# Single changes in a nanobody against the bacteriophage lambda side tail fibre

The target is side tail fibre repeat 2 of Stf from bacteriophage lambda.

Target sequence: MALTLKAITTRLGYQQITSLSSATSLTVPQTDLNGLACKPSIAIITAESQAVRWRDDGIAPTASVGMPLASGGTLQYDGDLTKIQFIEQTASAKINISYYA

Starting nanobody, numbered sequentially rather than by an antibody scheme: QVQLQESGGGLVQAGGSLRLSCTTSGFTSITLRSSWFRQAPGEEREFVGAIEDSNGRTDYADSVKGRFTISRDNAKNTFYLQMNSLKTEDTAVYYCAKLVEEERSKGIRYVHYWGQGTQVTVSS

Computed backbone of the complex, before any changes:
């Protein structure tokens, strides 16, 4: 990991999304792996198969408008995980999300 | 259907012991972690301890460390909380939980399943 180390680097969960034909929000964990209330502060998000686009400003991305994330690309996101949305640029995109606190 | 059922709660005097059981059924996905929580009236739910299903590593809240032990019997689909040296402040409803990796129509995610709870009352 190329980022500054934080006091807490606990994994909170994993999600894969394979249905990205419309703008899609994340299912953000509300607990740690034990079930104790805990919210992630960072996610590592990878795209595969096809590229996606994302926005986190309250406006849904489209296949042509939004921050691009290429297939094989990685986004480390520390903004508001409840607001970021993803959409495929081309059919059959997938994203994988690992959540940390 | 996934079910978790706690048993073994009851009334016990301070200094005594109880063993709680969590019997699980209906899991068809990878299970990741088994945990115990407790909740006293008017309080928030509190972590007690957990065991990681893949490697058996345990973790305990400081308030119970050295007194409580989590174990499991995979043949019976059951995991346990052995509670020793009980104190009146251990009085609570105890819940078991399982963390599972589940495949859904839109992909994969982690899901927690919870039991219904069993009462433990420690009298002085």
């Amino acid at each position: 990991m190329a980022l500054t180390l934080k006091a807490i680097t606990t994994r909170l969960g994993y999600q894969q999304i394979t249905s990205l034909s419309s703008a899609t929000s994340l299912t953000v964990p509300q607990t740690d792996l034990n079930g104790l209330a805990c919210k992630p502060s960072i996610a590592i998000i990878t795209a595969e198969s096809q590229a996606v686009r994302w926005r986190d400003d309250g406006i849904a991305p489209t296949a042509s408008v939004g921050m691009p994330l290429a297939s094989g690309g990685t986004l480390q996101y520390d903004g508001d995980l409840t607001k970021i949305q993803f959409i495929e640029q081309t059919a059959s995109a997938k994203i994988n999300i690992s959540y940390y606190a | 259907q996934v079910q978790l059922q706690e048993s073994g709660g009851g009334l016990v005097q301070a200094g005594g012991s109880l063993r709680l059981s969590c019997t699980t059924s209906g899991f068809t996905s990878i299970t990741l972690r088994s945990s115990w929580f407790r909740q006293a009236p008017g309080e928030e739910r509190e972590f007690v301890g957990a065991i990681e299903d893949s490697n058996g590593r345990t973790d305990y809240a400081d308030s119970v460390k050295g007194r409580f032990t989590i174990s499991r019997d995979n043949a019976k689909n059951t995991f346990y909380l052995q509670m020793n040296s009980l104190k009146t402040e251990d009085t609570a409803v105890y819940y078991c939980a399982k963390l599972v990796e589940e495949e859904r129509s839109k992909g994969i995610r982690y899901v927690h399943y919870w039991g219904q709870g069993t009462q433990v009352t420690v009298s002085s």

All structures and binding outcomes here are computed predictions, with nothing measured in an assay.

## Step 1: Y110A

The predicted affinity of the Y110A variant comes out behind that of the starting design, which remains the running best. Binder Y110, in CDR3, hydrogen-bonds to target R11, lies against target G13, Y14 and L33, and pairs its backbone with that of Y14. Alanine could in principle keep the backbone pairing, yet the variant cannot be placed on the target with confidence. This suggests that the side chain helps hold this stretch of the loop in place.

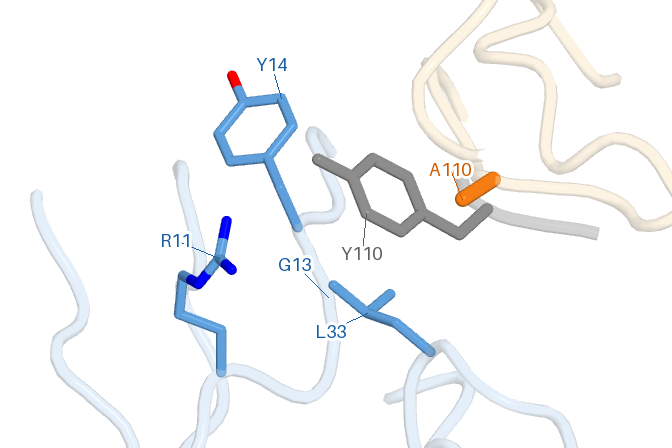
Y110A near target R11, G13, Y14 and L33, with the old side chain in gray, the new one in orange and target residues in blue. Dashes in these pictures mark polar contacts in a single prediction; the text counts only contacts that most of the models share.

## Step 2: Y110D

With Y110D, the binder is predicted to underperform the running best. An acid might seem a natural partner for target R11, but no reliable binding mode emerges. Aspartate is much shorter than tyrosine, so it probably gives up the ring's packing while leaving a charge near target L33, where shedding water would be costly.

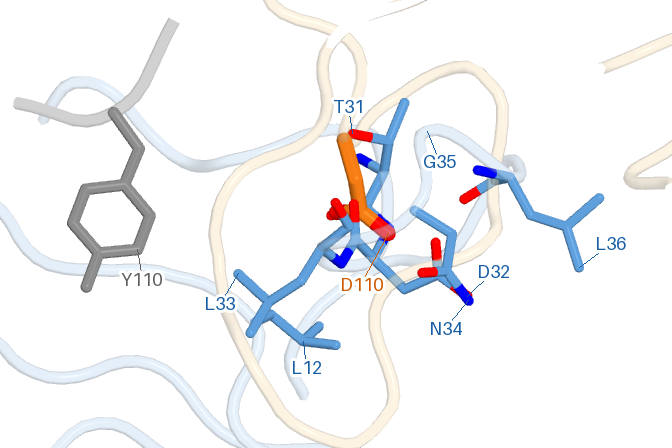
Y110D laid onto the earlier design's pose, with target L12 and the loop from T31 to L36.

## Step 3: I108L

Carrying I108L, the modelled complex appears less stable than the running best. Binder I108, in CDR3, rests against target Y14 and Q16 and makes a main-chain hydrogen bond with Q16, as a neighbouring strand would. Leucine is the same size and similarly hydrophobic, yet the binder's position becomes uncertain. Shape is the likely issue, since isoleucine branches at the beta carbon, which suits an extended backbone.

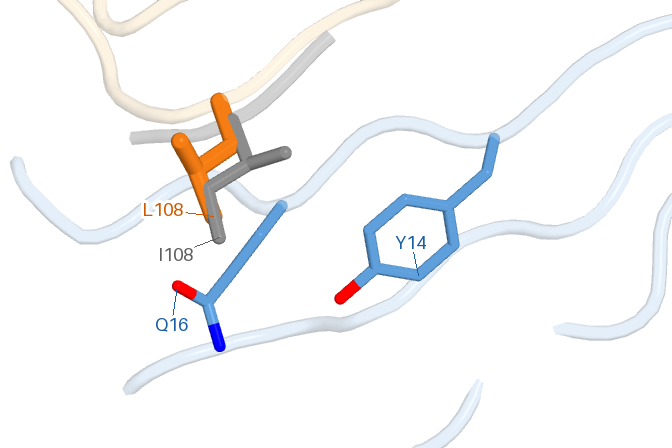
I108L beside target Y14 and Q16.

## Step 4: K106Y

Against the running best, K106Y is predicted to make a poorer binder. K106, in CDR3, pairs its backbone with that of target T18 and leans on target S19. With tyrosine, the prediction settles on no clear arrangement. A flexible lysine may fit beside this small, polar target loop more easily than a rigid ring does.

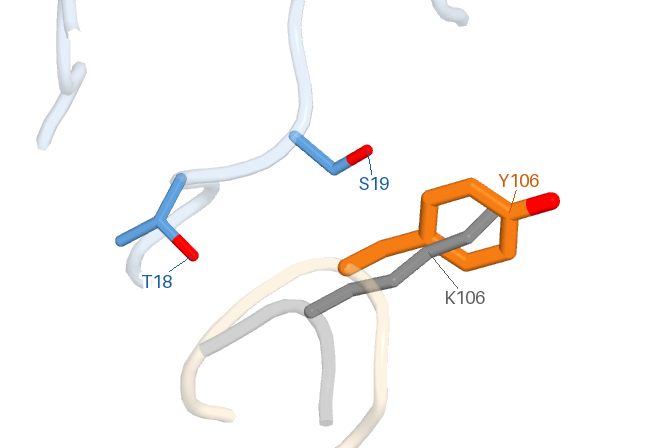
K106Y beside target T18 and S19.

## Step 5: L99F

The computed affinity of the L99F variant falls behind the running best. Binder L99, at the start of CDR3, makes a hydrophobic contact with target L33. Phenylalanine keeps that character but yields no dependable pose, perhaps because a larger, flatter side chain fits the space less well.

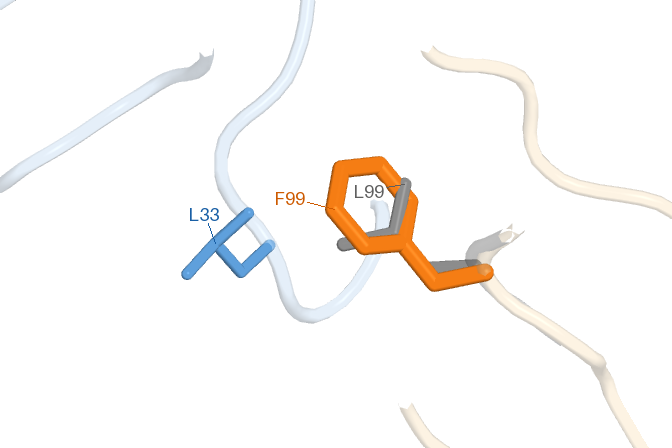
L99F beside target L33.

## Step 6: Y110Q

With Y110Q, the binder is predicted to outperform the running best, and the change is carried forward. The tyrosine's bond to target R11, its packing against G13 and L33, and its backbone pairing with Y14 all drop away. Q110 still lies against target Y14 and makes its own hydrogen bond to that residue's backbone. A well-placed neutral amide seems to be worth more on this strand than the ring's broader coverage.

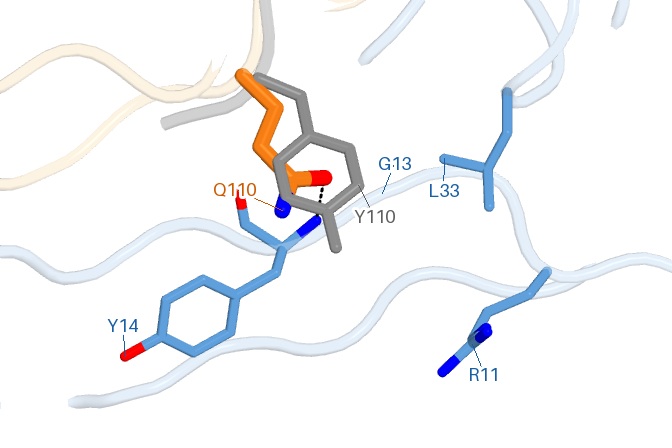
Y110Q among target R11, G13, Y14 and L33.

## Step 7: G107A

Carrying G107A, the predicted complex appears far less stable than the running best, now the Y110Q design. Binder G107 only grazes target Q16 and T18, yet adding a methyl group leaves no convincing bound state. It sits between K106 and I108, both of which pair with the target's backbone. Glycine plausibly allows the backbone angles, or the close approach, that this pairing needs.

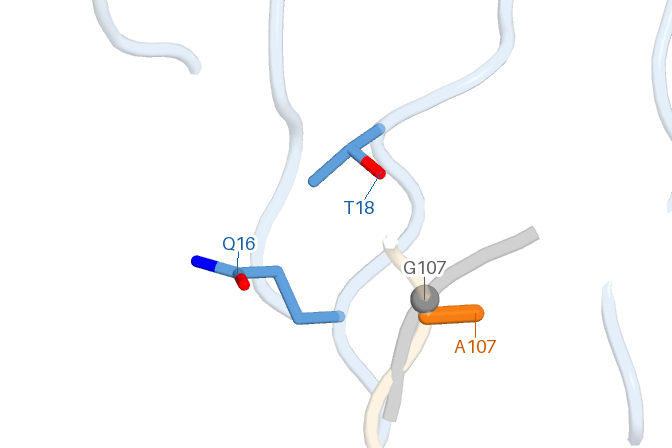
G107A near target Q16 and T18.

## Step 8: A50W

Against the running best, A50W is expected to give a far poorer binder. A50, in CDR2, just brushes target N34, and with tryptophan there the binder cannot be reliably placed. That asparagine is already surrounded by binder R33, S35, F37 and F47, so an indole probably crowds its seat. A light contact need not mean spare room.

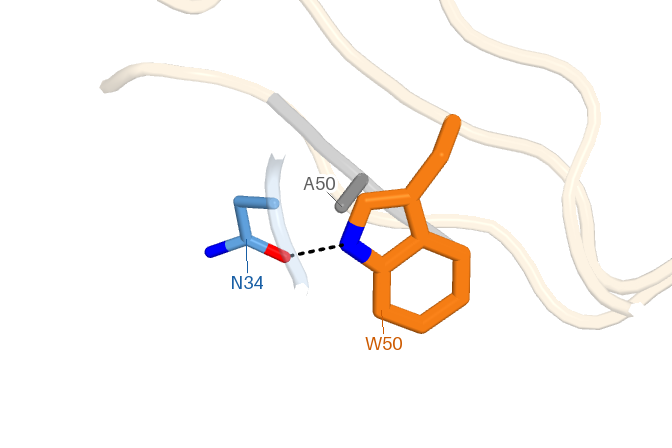
A50W beside target N34.

## Step 9: Q110N

The predicted affinity of the Q110N variant comes out behind the running best. Asparagine keeps the hydrogen bond to the backbone of target Y14 but loses the packing against that residue. The two amides differ by a single methylene, so glutamine's extra length appears to be what lets it both bond and pack.

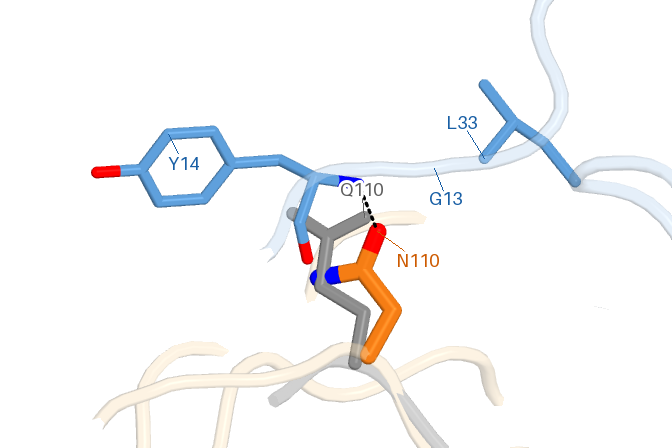
Q110N near target G13, Y14 and L33.

## Step 10: L99W

With L99W, the modelled binder underperforms the running best. Tryptophan still meets target L33, and binder Q110 gains a backbone pairing with target Y14. However, binder R33 and S35 stop packing against target N34, and S35 loses its hydrogen bond to that residue's backbone. Extra bulk at 99 seems to disturb the seating of the target loop, which would also account for L99F.

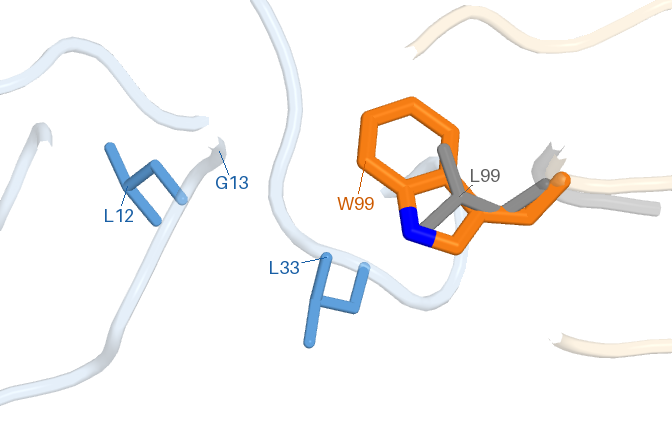
L99W near target L12, G13 and L33.

## Step 11: Q110S

Carrying Q110S, the computed complex appears much less stable than the running best. Where glutamine bonds to and lies against target Y14, serine gives no well-defined pose. Polarity alone is apparently not enough. As with alanine, aspartate and asparagine, the side chain is probably too short to do the whole job.

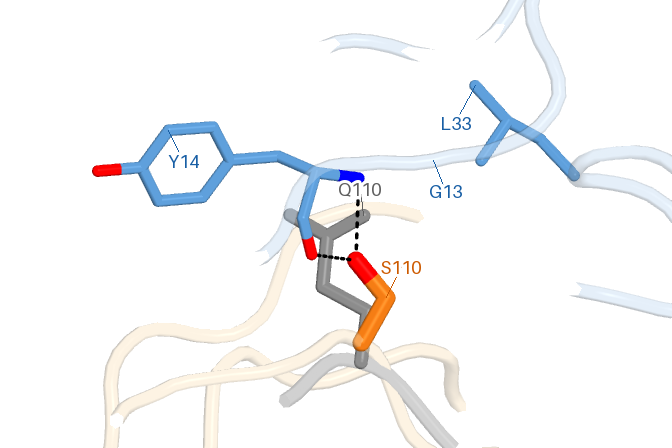
Q110S near target G13, Y14 and L33.

## Step 12: I108Y

Against the running best, I108Y is predicted to leave a much poorer binder. Isoleucine's fit against target Y14 and Q16 gives way to an uncertain placement, with no evidence of a useful aromatic stack on Y14. Together with I108L, this points to a preference for a compact, beta-branched side chain.

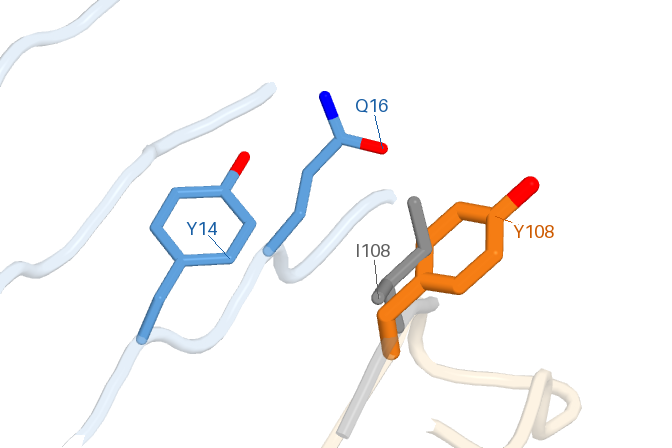
I108Y beside target Y14 and Q16.

## Step 13: H112F

The modelled affinity of the H112F variant falls far behind the running best. Binder H112, in CDR3, lies along target L33, N34 and G35 and hydrogen-bonds to the backbone of L33 and G35. Phenylalanine offers a ring without the nitrogens, and no trustworthy pose results. The likely cost is leaving polar backbone groups of the target loop covered but without partners.

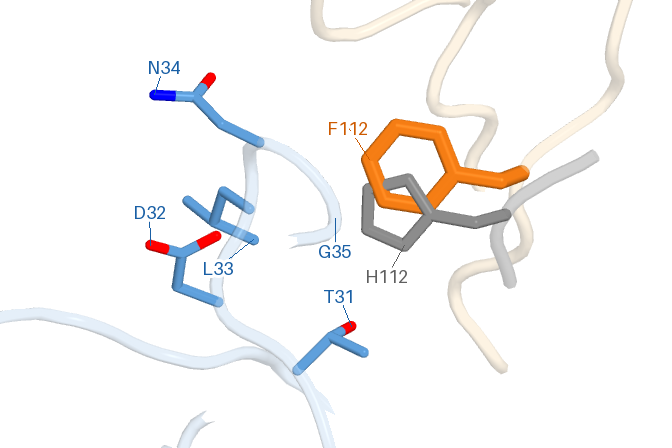
H112F beside the target loop from T31 to G35.

## Step 14: R33I

With R33I, the binder is predicted to underperform the running best by a wide margin. Binder R33, in CDR1, rests against target L33 and N34 and hydrogen-bonds to N34. Isoleucine might suit the target leucine, but it has neither arginine's reach nor its polar tip. Losing this hold on target N34 may be why the variant finds no clear position.

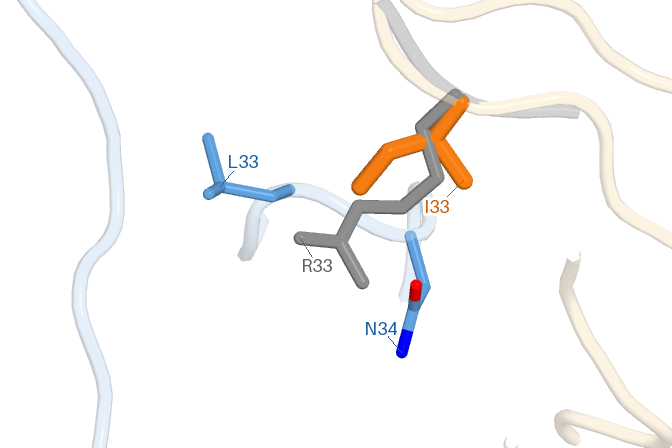
R33I laid onto the earlier design's pose, with target L33 and N34.

## Step 15: S34N

Carrying S34N in the binder's CDR1, the predicted complex appears more stable than the running best, so this change joins Y110Q. Neither serine nor asparagine at this position touches the target consistently. Elsewhere, the backbone of binder G107 gains a hydrogen bond to target T18, while binder S35 stops packing against target N34. The effect may pass through the binder's loop conformations, but the contacts do not show how.

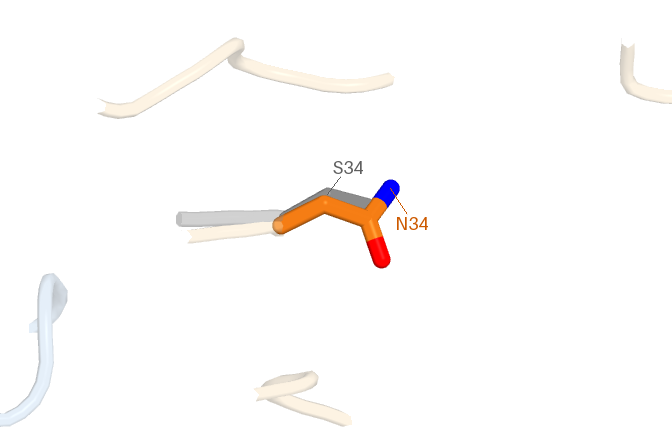
S34N in the binder, with no target residue close enough to draw.

## Step 16: R104N

Against the running best, R104N is predicted to make a better binder, and it is kept alongside Y110Q and S34N. Position 104, in CDR3, has no lasting contact with the target before or after the change. Its neighbour S105, however, gains a hydrogen bond from its backbone to target T18. Asparagine is common in turns and may favor a loop shape that presents this backbone to the target.

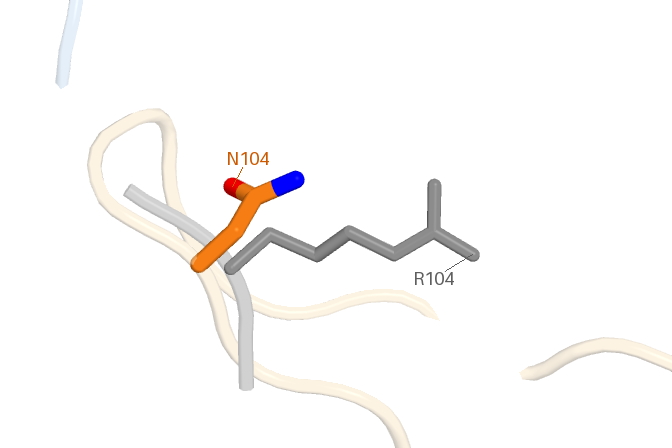
R104N in the binder, with no target residue near enough to show.

## Step 17: K106W

The predicted affinity of the K106W variant comes out behind the running best, so lysine stays. Tryptophan keeps the same backbone hydrogen bonding to target T18 and still lies against target S19, so the contacts do not explain the loss. It does agree with K106Y in suggesting that an aromatic ring is unhelpful here.

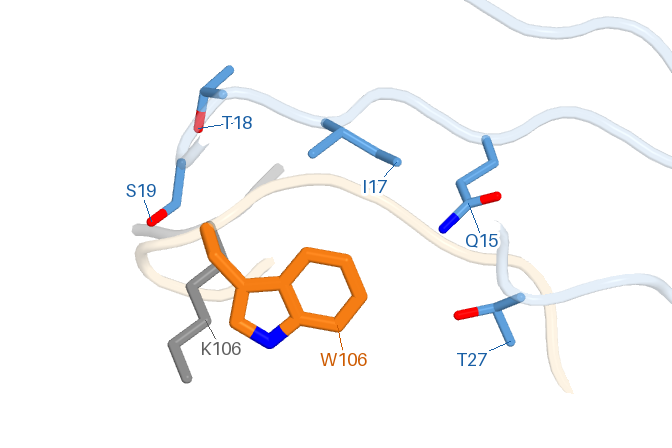
K106W near target Q15, I17, T18, S19 and T27.

## The final design

The best design overall carries S34N, R104N and Y110Q. It is predicted to bind far better than the starting design, and its interface is modelled with confidence.

Final sequence: QVQLQESGGGLVQAGGSLRLSCTTSGFTSITLRNSWFRQAPGEEREFVGAIEDSNGRTDYADSVKGRFTISRDNAKNTFYLQMNSLKTEDTAVYYCAKLVEEENSKGIRQVHYWGQGTQVTVSS

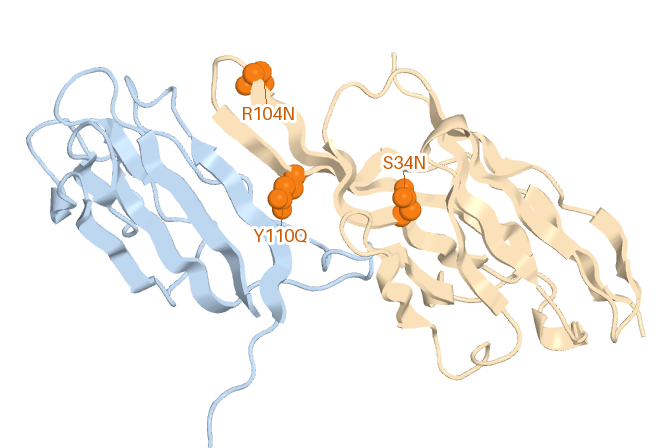
The whole final complex, with the target in pale blue, the binder in pale orange and the side chains from S34N, R104N and Y110Q as orange spheres.

## What this target wants from a binder

The predictions favor a binder that holds two features of the target. One is the loop from L33 to L36, centred on N34. Binder R33, S35 and H112 supply hydrogen bonds to it, while L99 and the framework aromatics F37, F47 and W114 supply packing. The favored side chains are a long polar one at 33, a hydrogen-bonding ring at 112, a small one at 50 and a medium-sized aliphatic one at 99.

The other is the target strand and adjoining loop from Y14 to S19, which CDR3 engages largely through backbone hydrogen bonds. Here the predictions favor glutamine's long, neutral amide at 110, beta-branched isoleucine at 108, glycine at 107 and flexible lysine at 106. They also favor asparagine at binder positions 34 and 104, which seems to help indirectly by bringing the backbone of 105 to 107 onto target T18.

They argue against short side chains at 110, leucine at 108, even a methyl group at 107, and nonpolar replacements at 33 or 112. Added aromatic bulk is also best avoided, since it lowers predicted binding at 50, 99, 106 and 108 alike.